Side chains at the interface of a minibinder and a ferritin/DPS protein

The target is a ferritin/DPS domain-containing protein from Bacteroidota, and the sequence shown may be one domain of it.

Target sequence: MKNVKSNEAVADLNAKEREIEQLQVLLANYQLYYQNLRNFHWNVGGSNFFQLHDKFEELYNDASDKVDEIAERILTLDGHPLGNFSDYVAISSIQEANSNCSGTEMVNQVIQSHNILIEKVKEVIVEANENGDEGTLDILPAYVSYFEKLNWMFKAYLR

Starting binder, 64 residues: MTLREYRERLRAAREKKREAKKPEDPEERERAVEEAEEEFRETRRQLLRAKREHKGATDDDPLY

Backbone model:
């Protein structure tokens, strides 16, 4: 018969593993977002080319920094960040983009990717709160506000 | 089961998610979507657990 202390210790391990798993999900989605932005940066055309070409590059540079930040957070928590594209593609809710489309259609896809990323960041925040992981809570809420502001700006662009 | 097979199952679960949106009856569609979402999340958990428990495994190594 297990006592309360034994069950609490098991729950603590499961909670930490859930947080790391959600960070892996976030990492996978960020990798697809990163590559889709590069694809759009290379392949965008049309009357808004210069604006979108530059904006997509700005966004993928930020994404590259945050991929590294997320992977290093996983390491800090004693996890092993996923390193394979095959795992990223399988896990990510964001899927590979088709860039045979207008700049407007690319912006719509970026907005949808931001909504997915907000969702995945919030899922990590839930787990980090359950673990008392103040370090992750110091990092990730800023991602949400960043994407919310970007989506307001992109929606203004689409009007 | 291998890592490759876990990934194949996850792709299949994603296809089930797409198919779950097709029923015309709203209650049937909502139930199908919820069931498919849970299956996808469970399959994803299984892959992530397998990766954690078998560090260094190649795609075709038998895992369990």
């Amino acid at each position: 018969m297990k006592n309360v202390k034994s069950n609490e210790a098991v729950a603590d391990l499961n909670a930490k593993e859930r947080e790391i798993e959600q960070l892996q999900v976030l990492l996978a989605n960020y990798q697809l977002y990163y590559q889709n932005l590069r694809n759009f940066h290379w392949n965008v055309g049309g009357s808004n080319f210069f604006q979108l070409h530059d904006k997509f590059e700005e966004l993928y540079n930020d994404a590259s920094d945050k991929v590294d930040e997320i992977a290093e957070r996983i390491l800090t928590l004693d996890g092993h960040p996923l390193g394979n594209f095959s795992d990223y593609v399988a896990i990510s809710s964001i899927q590979e983009a088709n860039s045979n489309c207008s700049g407007t259609e690319m912006v719509n896809q970026v907005i949808q990717s931001h909504n997915i990323l907000i969702e995945k960041v919030k899922e990590v925040i839930v787990e980090a709160n359950e673990n008392g992981d103040e370090g992750t809570l110091d990092i990730l809420p800023a991602y949400v506000s960043y994407f919310e502001k970007l989506n307001w700006m992109f929606k203004a662009y689409l009007r | 089961m291998t890592l490759r097979e876990y990934r194949e199952r996850l792709r299949a679960a994603r296809e089930k998610k797409r198919e779950a949106k097709k029923p015309e009856d709203p209650e049937e569609r909502e139930r199908a979507v919820e069931e498919a979402e849970e299956e996808f999340r469970e399959t994803r958990r299984q892959l992530l657990r397998a990766k954690r428990e078998h560090k260094g495994a190649t795609d075709d190594d038998p895992l369990y």

The site spans two stretches of the target. One supplies the helical residues E17, E21, Q24 and V25. The other supplies the helical residues S86, D87, V89, A90 and I91, flanked by L82, N84, S92 and Q95 in loops. The starting binder meets this surface with R7, L10 and R14 from its first helix and R44, L47, L48, K51 and R52 from its second.

All structures here, and all verdicts on whether a swap helps, hurts or leaves binding alone, are computed rather than measured. Each trial modifies the current lead, the best design so far, and is compared with it.

What happens when the binder's second helix takes R44K and R45G together?

Prediction: Computed binding goes down sharply. Binder R44 originally rests against target V25 and I91, close to the positive K120, while binder R45 only grazes target E21. The variant cannot be placed reliably on the target. Glycine may loosen the helix, and lysine retains the positive charge, but the two effects cannot be separated.

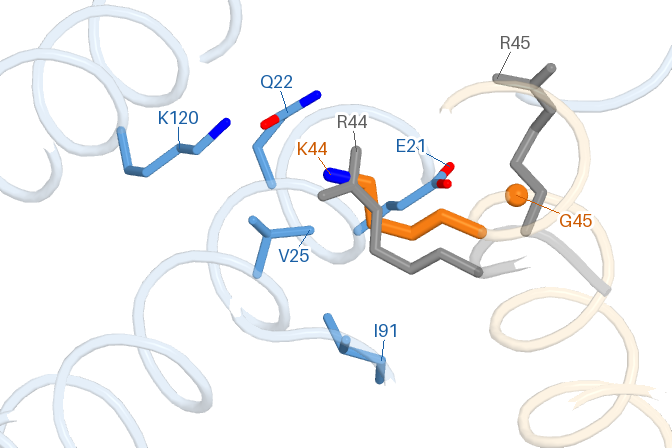
R44K and R45G near target E21, V25, I91 and K120, with old side chains in gray, new ones in orange and target residues in blue. The close-ups each come from a single predicted structure, whose polar contacts are dashed; the discussion ignores those that don't recur across predictions.

What about R44L on its own?

Prediction: This swap is predicted to boost binding, and it enters the current lead. Leucine keeps the contact with target I91, gives up V25 and removes a charge near K120. An uncharged side chain plausibly suits this hydrophobic spot, although the whole binder also shifts. Binder F40 now meets target I91, binder R7 lies against target D87, and binder K17 approaches the like-charged target K120. Meanwhile, binder L47 and L48 ease away from target I91, and binder R14 leaves target Q95.

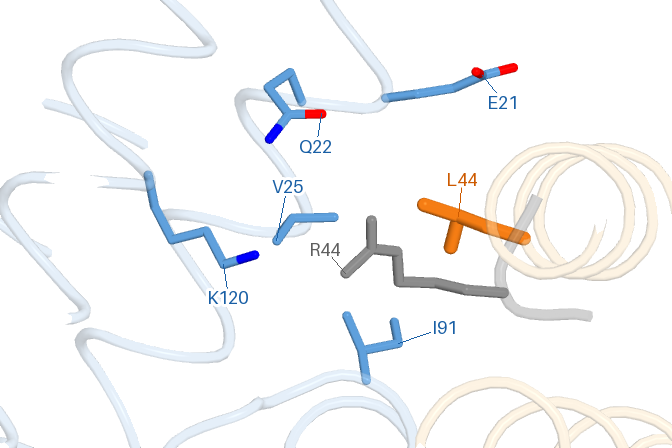
R44L with target V25, I91 and K120.

How does the first helix respond to a charge reversal, R11D?

Prediction: Predicted binding is reduced. Arginine lies against target A90, whereas the shorter aspartate hardly reaches it, and binder R14 loses its hydrogen bond to the backbone of target S92. Poorer coverage of A90 may unsettle this end of the interface.

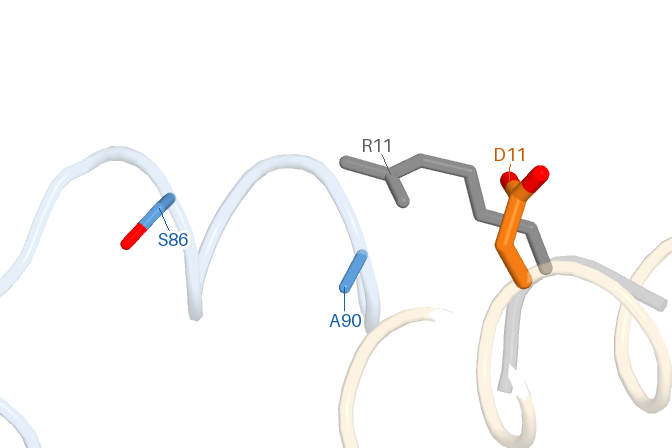
R11D with target S86 and A90.

Suppose the second helix gains a charge through L48R. What follows?

Prediction: The swap is predicted to diminish binding greatly. Leucine sits against target E21, Q24 and L82, and with arginine no dependable bound arrangement emerges. Although E21 offers an opposite charge, this spot probably favors a compact nonpolar group that can touch L82 and the carbon portions of the polar side chains.

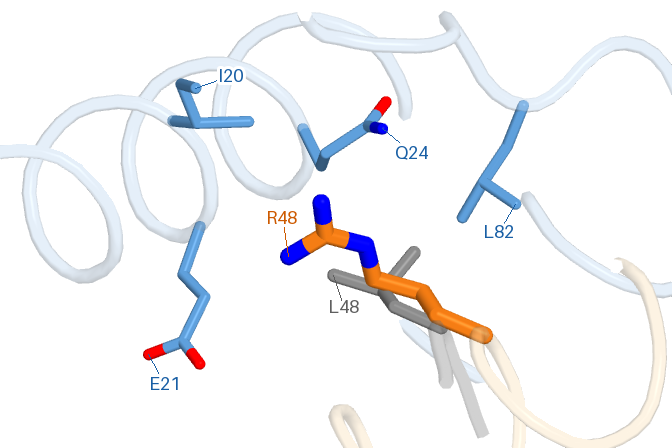
L48R with target I20, E21, Q24 and L82.

What do L10A and R11I do as a pair in the first helix?

Prediction: Predicted binding is essentially unchanged, and the current lead stays. Alanine at binder position 10 retains little of leucine's contact with target A90, while isoleucine at 11 touches A90 as arginine did. Binder R45 also stops resting on target E21. The swaps could each be neutral, or they could offset one another.

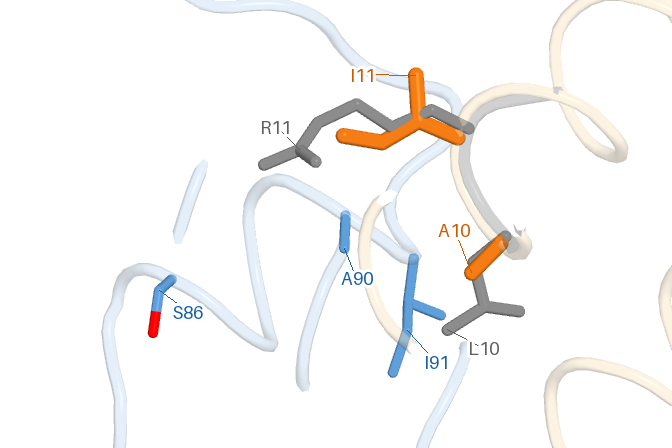
L10A and R11I with target S86, A90 and I91.

Where does R45H, in the second helix, leave the design?

Prediction: Computed binding holds about level, so the swap is not kept. In the current lead, binder R45 leans on target E21 and forms a salt bridge with it. Histidine still touches E21 and makes hydrogen bonds to target E17 and E21, which may compensate for the missing salt bridge.

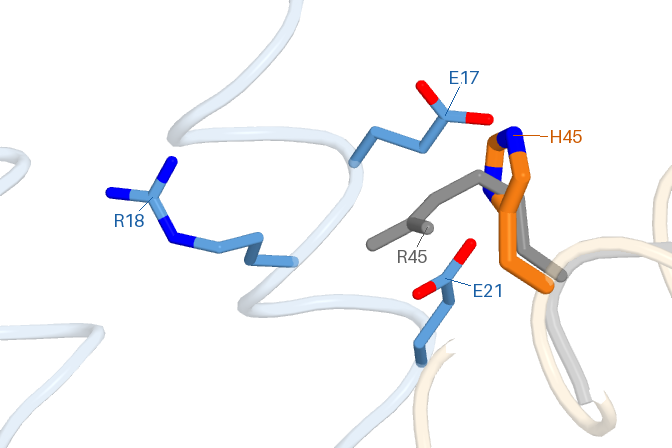
R45H with target E17, R18 and E21.

What if the second helix takes a small polar side chain through L48N?

Prediction: Predicted binding is greatly reduced. Asparagine makes a hydrogen bond to target Q24 but lacks leucine's snug fit against target E21, Q24 and L82. A polar group must shed water to form such a bond, so the gain may be too small to repay the lost packing.

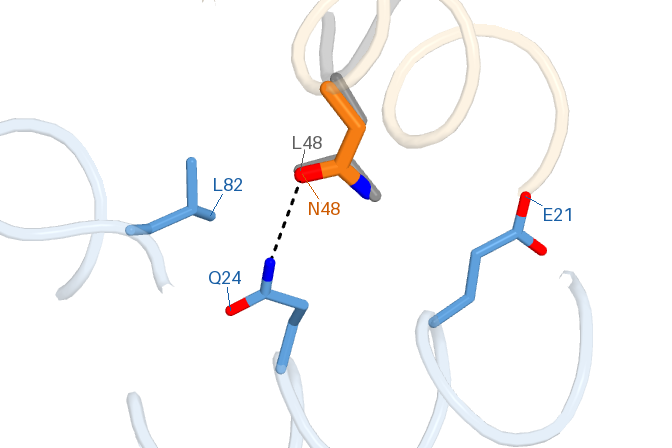
L48N with target E21, Q24 and L82.

How do L44M and L48W fare together on that helix?

Prediction: Computed binding falls steeply. Binder L44 covers target I91, and binder L48 covers target E21, Q24 and L82. Both replacements are hydrophobic, yet the variant's position on the target is uncertain. Tryptophan may be too bulky, though this trial cannot clear methionine of a share in the loss.

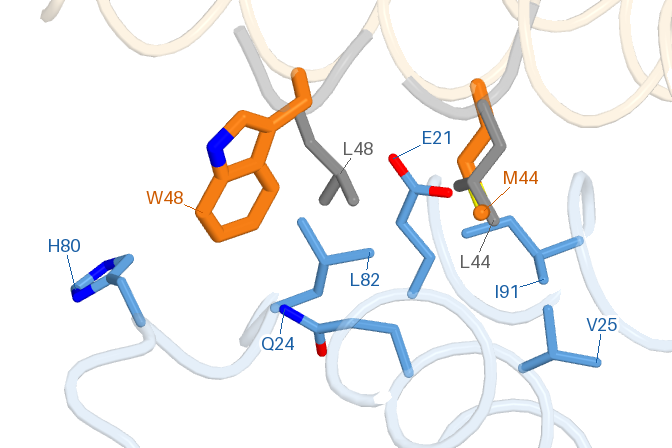
L44M and L48W with target E21, Q24, V25, L82 and I91.

What comes of L47Q, also in the second helix?

Prediction: It is predicted to diminish binding severely. Leucine only brushes target D87 and I91, and the glutamine variant yields no trustworthy complex. Such light contacts do not explain so large a loss. Perhaps the leucine supports the binder's own fold.

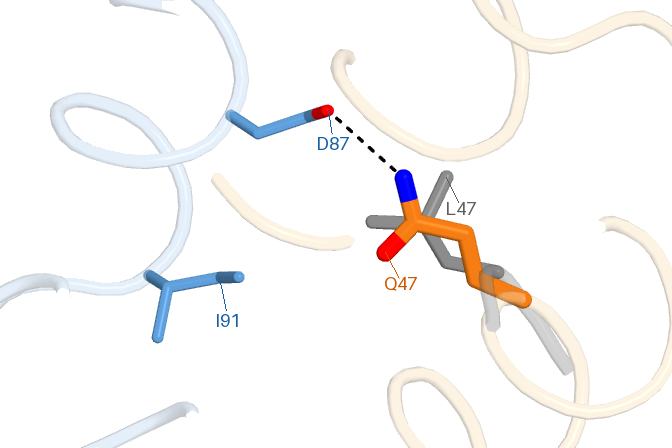
L47Q with target D87 and I91.

What happens when F40M trades a ring for a flexible chain in the second helix?

Prediction: Computed binding goes down by a wide margin. Methionine touches target I91 as phenylalanine does, but the binder shifts. Binder L10 gains contact with target I91, and binder R14 with target V89 and A90, while binder R7 loses its hydrogen bond to target S86 and its packing against S86 and A90. The ring may help set the angle at which both helices meet the target.

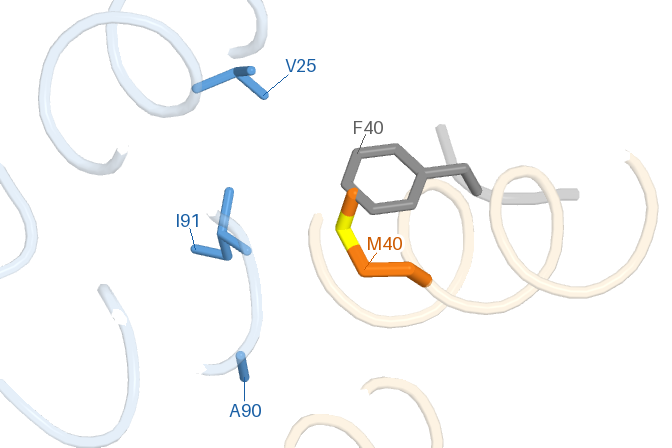
F40M with target V25, A90 and I91.

Does it matter if R14K exchanges one positive side chain for another in the first helix?

Prediction: Predicted binding is improved, and R14K joins R44L in the current lead. Both side chains donate hydrogen bonds to the backbone of target V89, A90 and S92, so the contacts alone do not explain the gain. Lysine's compact charged tip may fit better among the carbonyl oxygens where the target helix gives way to a loop.

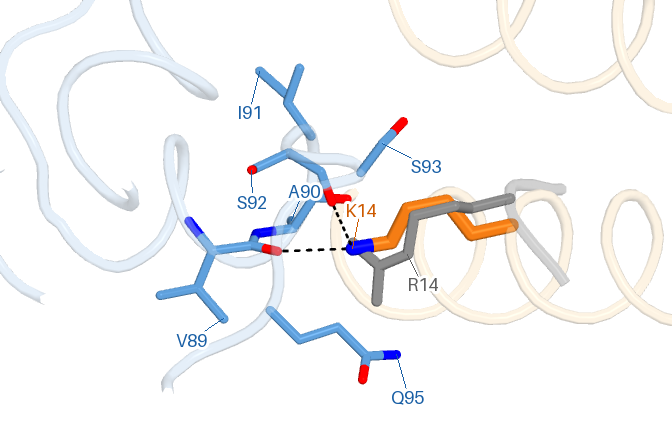
R14K with target V89, A90, S92 and Q95.

What about R11I in the first helix, now paired with K55P in a binder loop?

Prediction: Computed binding goes up, and both swaps are carried forward. Binder R11 only skims target A90 in the lead being tested, whereas isoleucine settles against it. Neither lysine nor proline at 55 holds a lasting contact with the target. Better nonpolar coverage of A90 could help, as could a stiffer loop, but neither swap is tested alone.

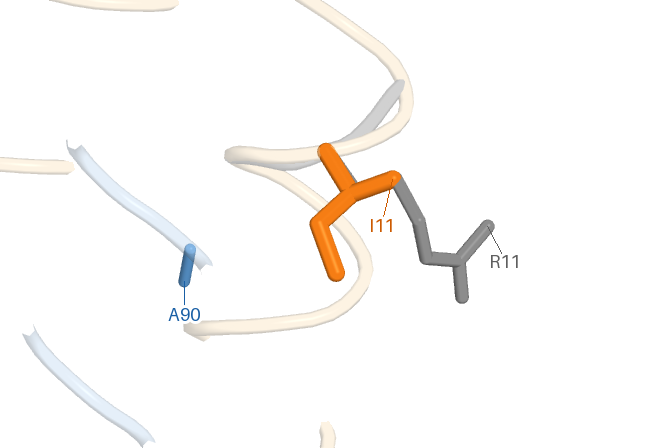
R11I with target A90.

How does a hydrophobic side chain fare in the first helix with K14I?

Prediction: Predicted binding is strongly reduced. Lysine bonds to the backbone of target V89, A90 and S92, and the isoleucine variant finds no convincing placement. Its side chain cannot donate hydrogen bonds as lysine and arginine can, which is a likely cause.

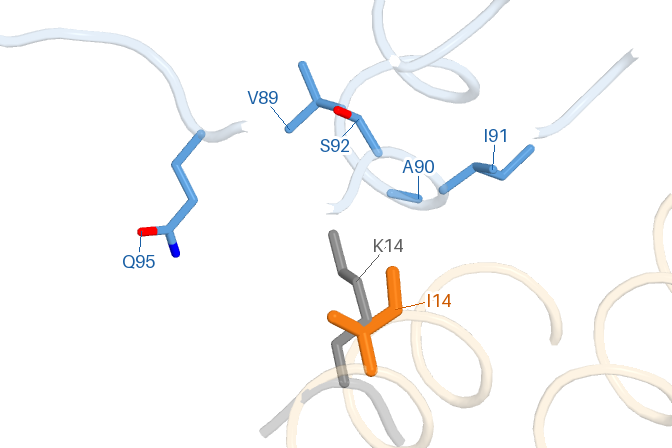
K14I with target V89, A90 and S92.

Suppose F40S and L44Y move the aromatic ring one turn along the second helix. What then?

Prediction: The pair is predicted to diminish binding greatly. Both original residues press against target I91. Serine makes no stable target contact, while tyrosine instead touches target V25 and forms a hydrogen bond to Q22. Binder L10 and L47 pick up target I91, and binder R52 reaches target E17, but these gains apparently cannot replace the original packing. Either swap could be responsible.

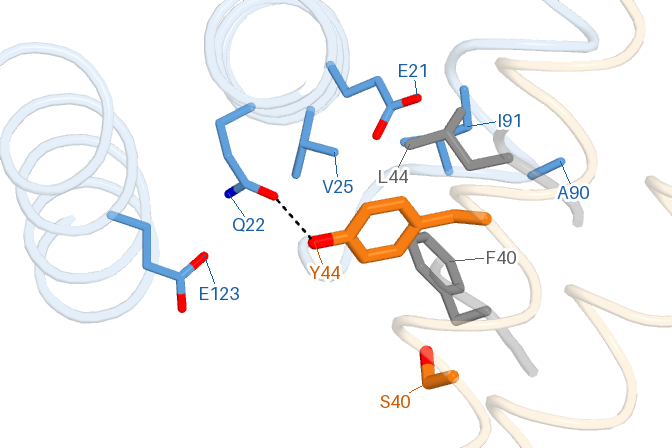
F40S and L44Y with target Q22, V25 and I91.

What does the shorter, still nonpolar side chain of L47V do in the second helix?

Prediction: Computed binding drops a long way. Leucine's faint contacts with target D87 and I91 disappear, which again seems too little to explain the result. Valine is less favorable in helices, and together with L47Q this suggests that both leucine's shape and its nonpolar character matter.

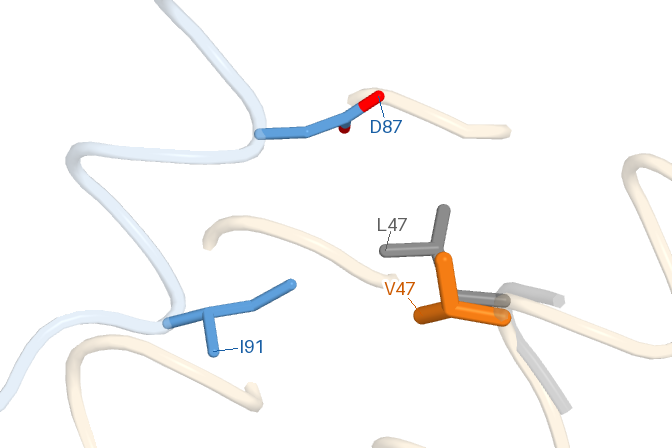
L47V with target D87 and I91.

How does the same helix respond to F40P?

Prediction: Predicted binding is much reduced. Phenylalanine's contact with target I91 is lost, and proline establishes no steady contact in its place. Proline also lacks the backbone hydrogen that helical bonding uses, so distortion may add to the cost of removing the aromatic ring.

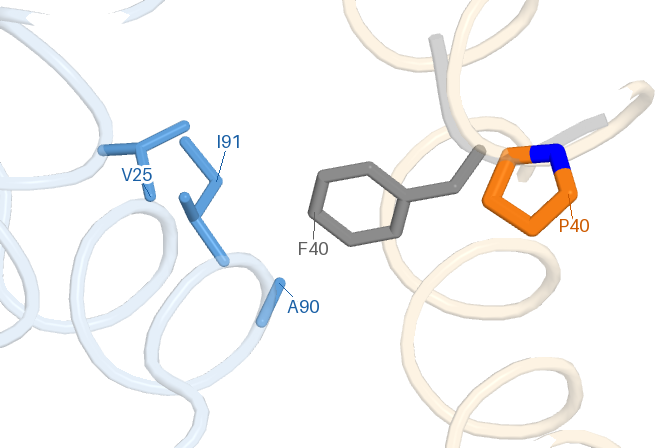
F40P with target V25, A90 and I91.

The best design overall carries R11I, R14K, R44L and K55P. Its predicted binding is greatly improved over the start, and its interface is modelled with confidence.

Final binder: MTLREYRERLIAAKEKKREAKKPEDPEERERAVEEAEEEFRETLRQLLRAKREHPGATDDDPLY

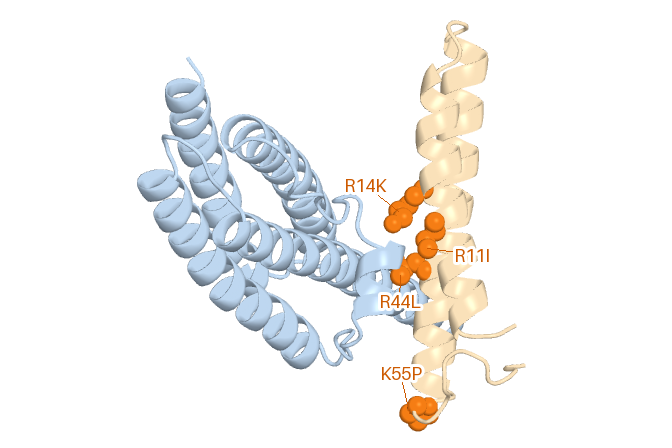
The final complex, with the target in pale blue, the binder in pale orange and the side chains that differ from the start as orange spheres.

What, then, does this target want from a binder? The predictions favor a well-fitted hydrophobic center, with binder F40 and L44 on target I91 and binder L48 against target E21, Q24 and L82. They also favor leucine at binder position 47, despite its light contact. Binder L10 and I11 cover target A90, though their separate contributions remain unresolved.

Around that center, the predictions favor hydrogen-bond donors. At binder position 14, lysine is preferred to arginine for the backbone of target V89, A90 and S92. Binder R45 pairs with target E17 and E21, and histidine serves about as well when tried. Binder R7 and K51 form salt bridges with target D87 in the model, although no swap tests them.

On the binder, the predictions argue against aspartate at 11, isoleucine at 14, removing the aromatic ring at 40, glutamine or valine at 47, and charged or polar residues at 48. Glycine at 45, tryptophan at 48, and lysine, methionine or tyrosine at 44 also warrant caution, but that evidence comes only from paired swaps.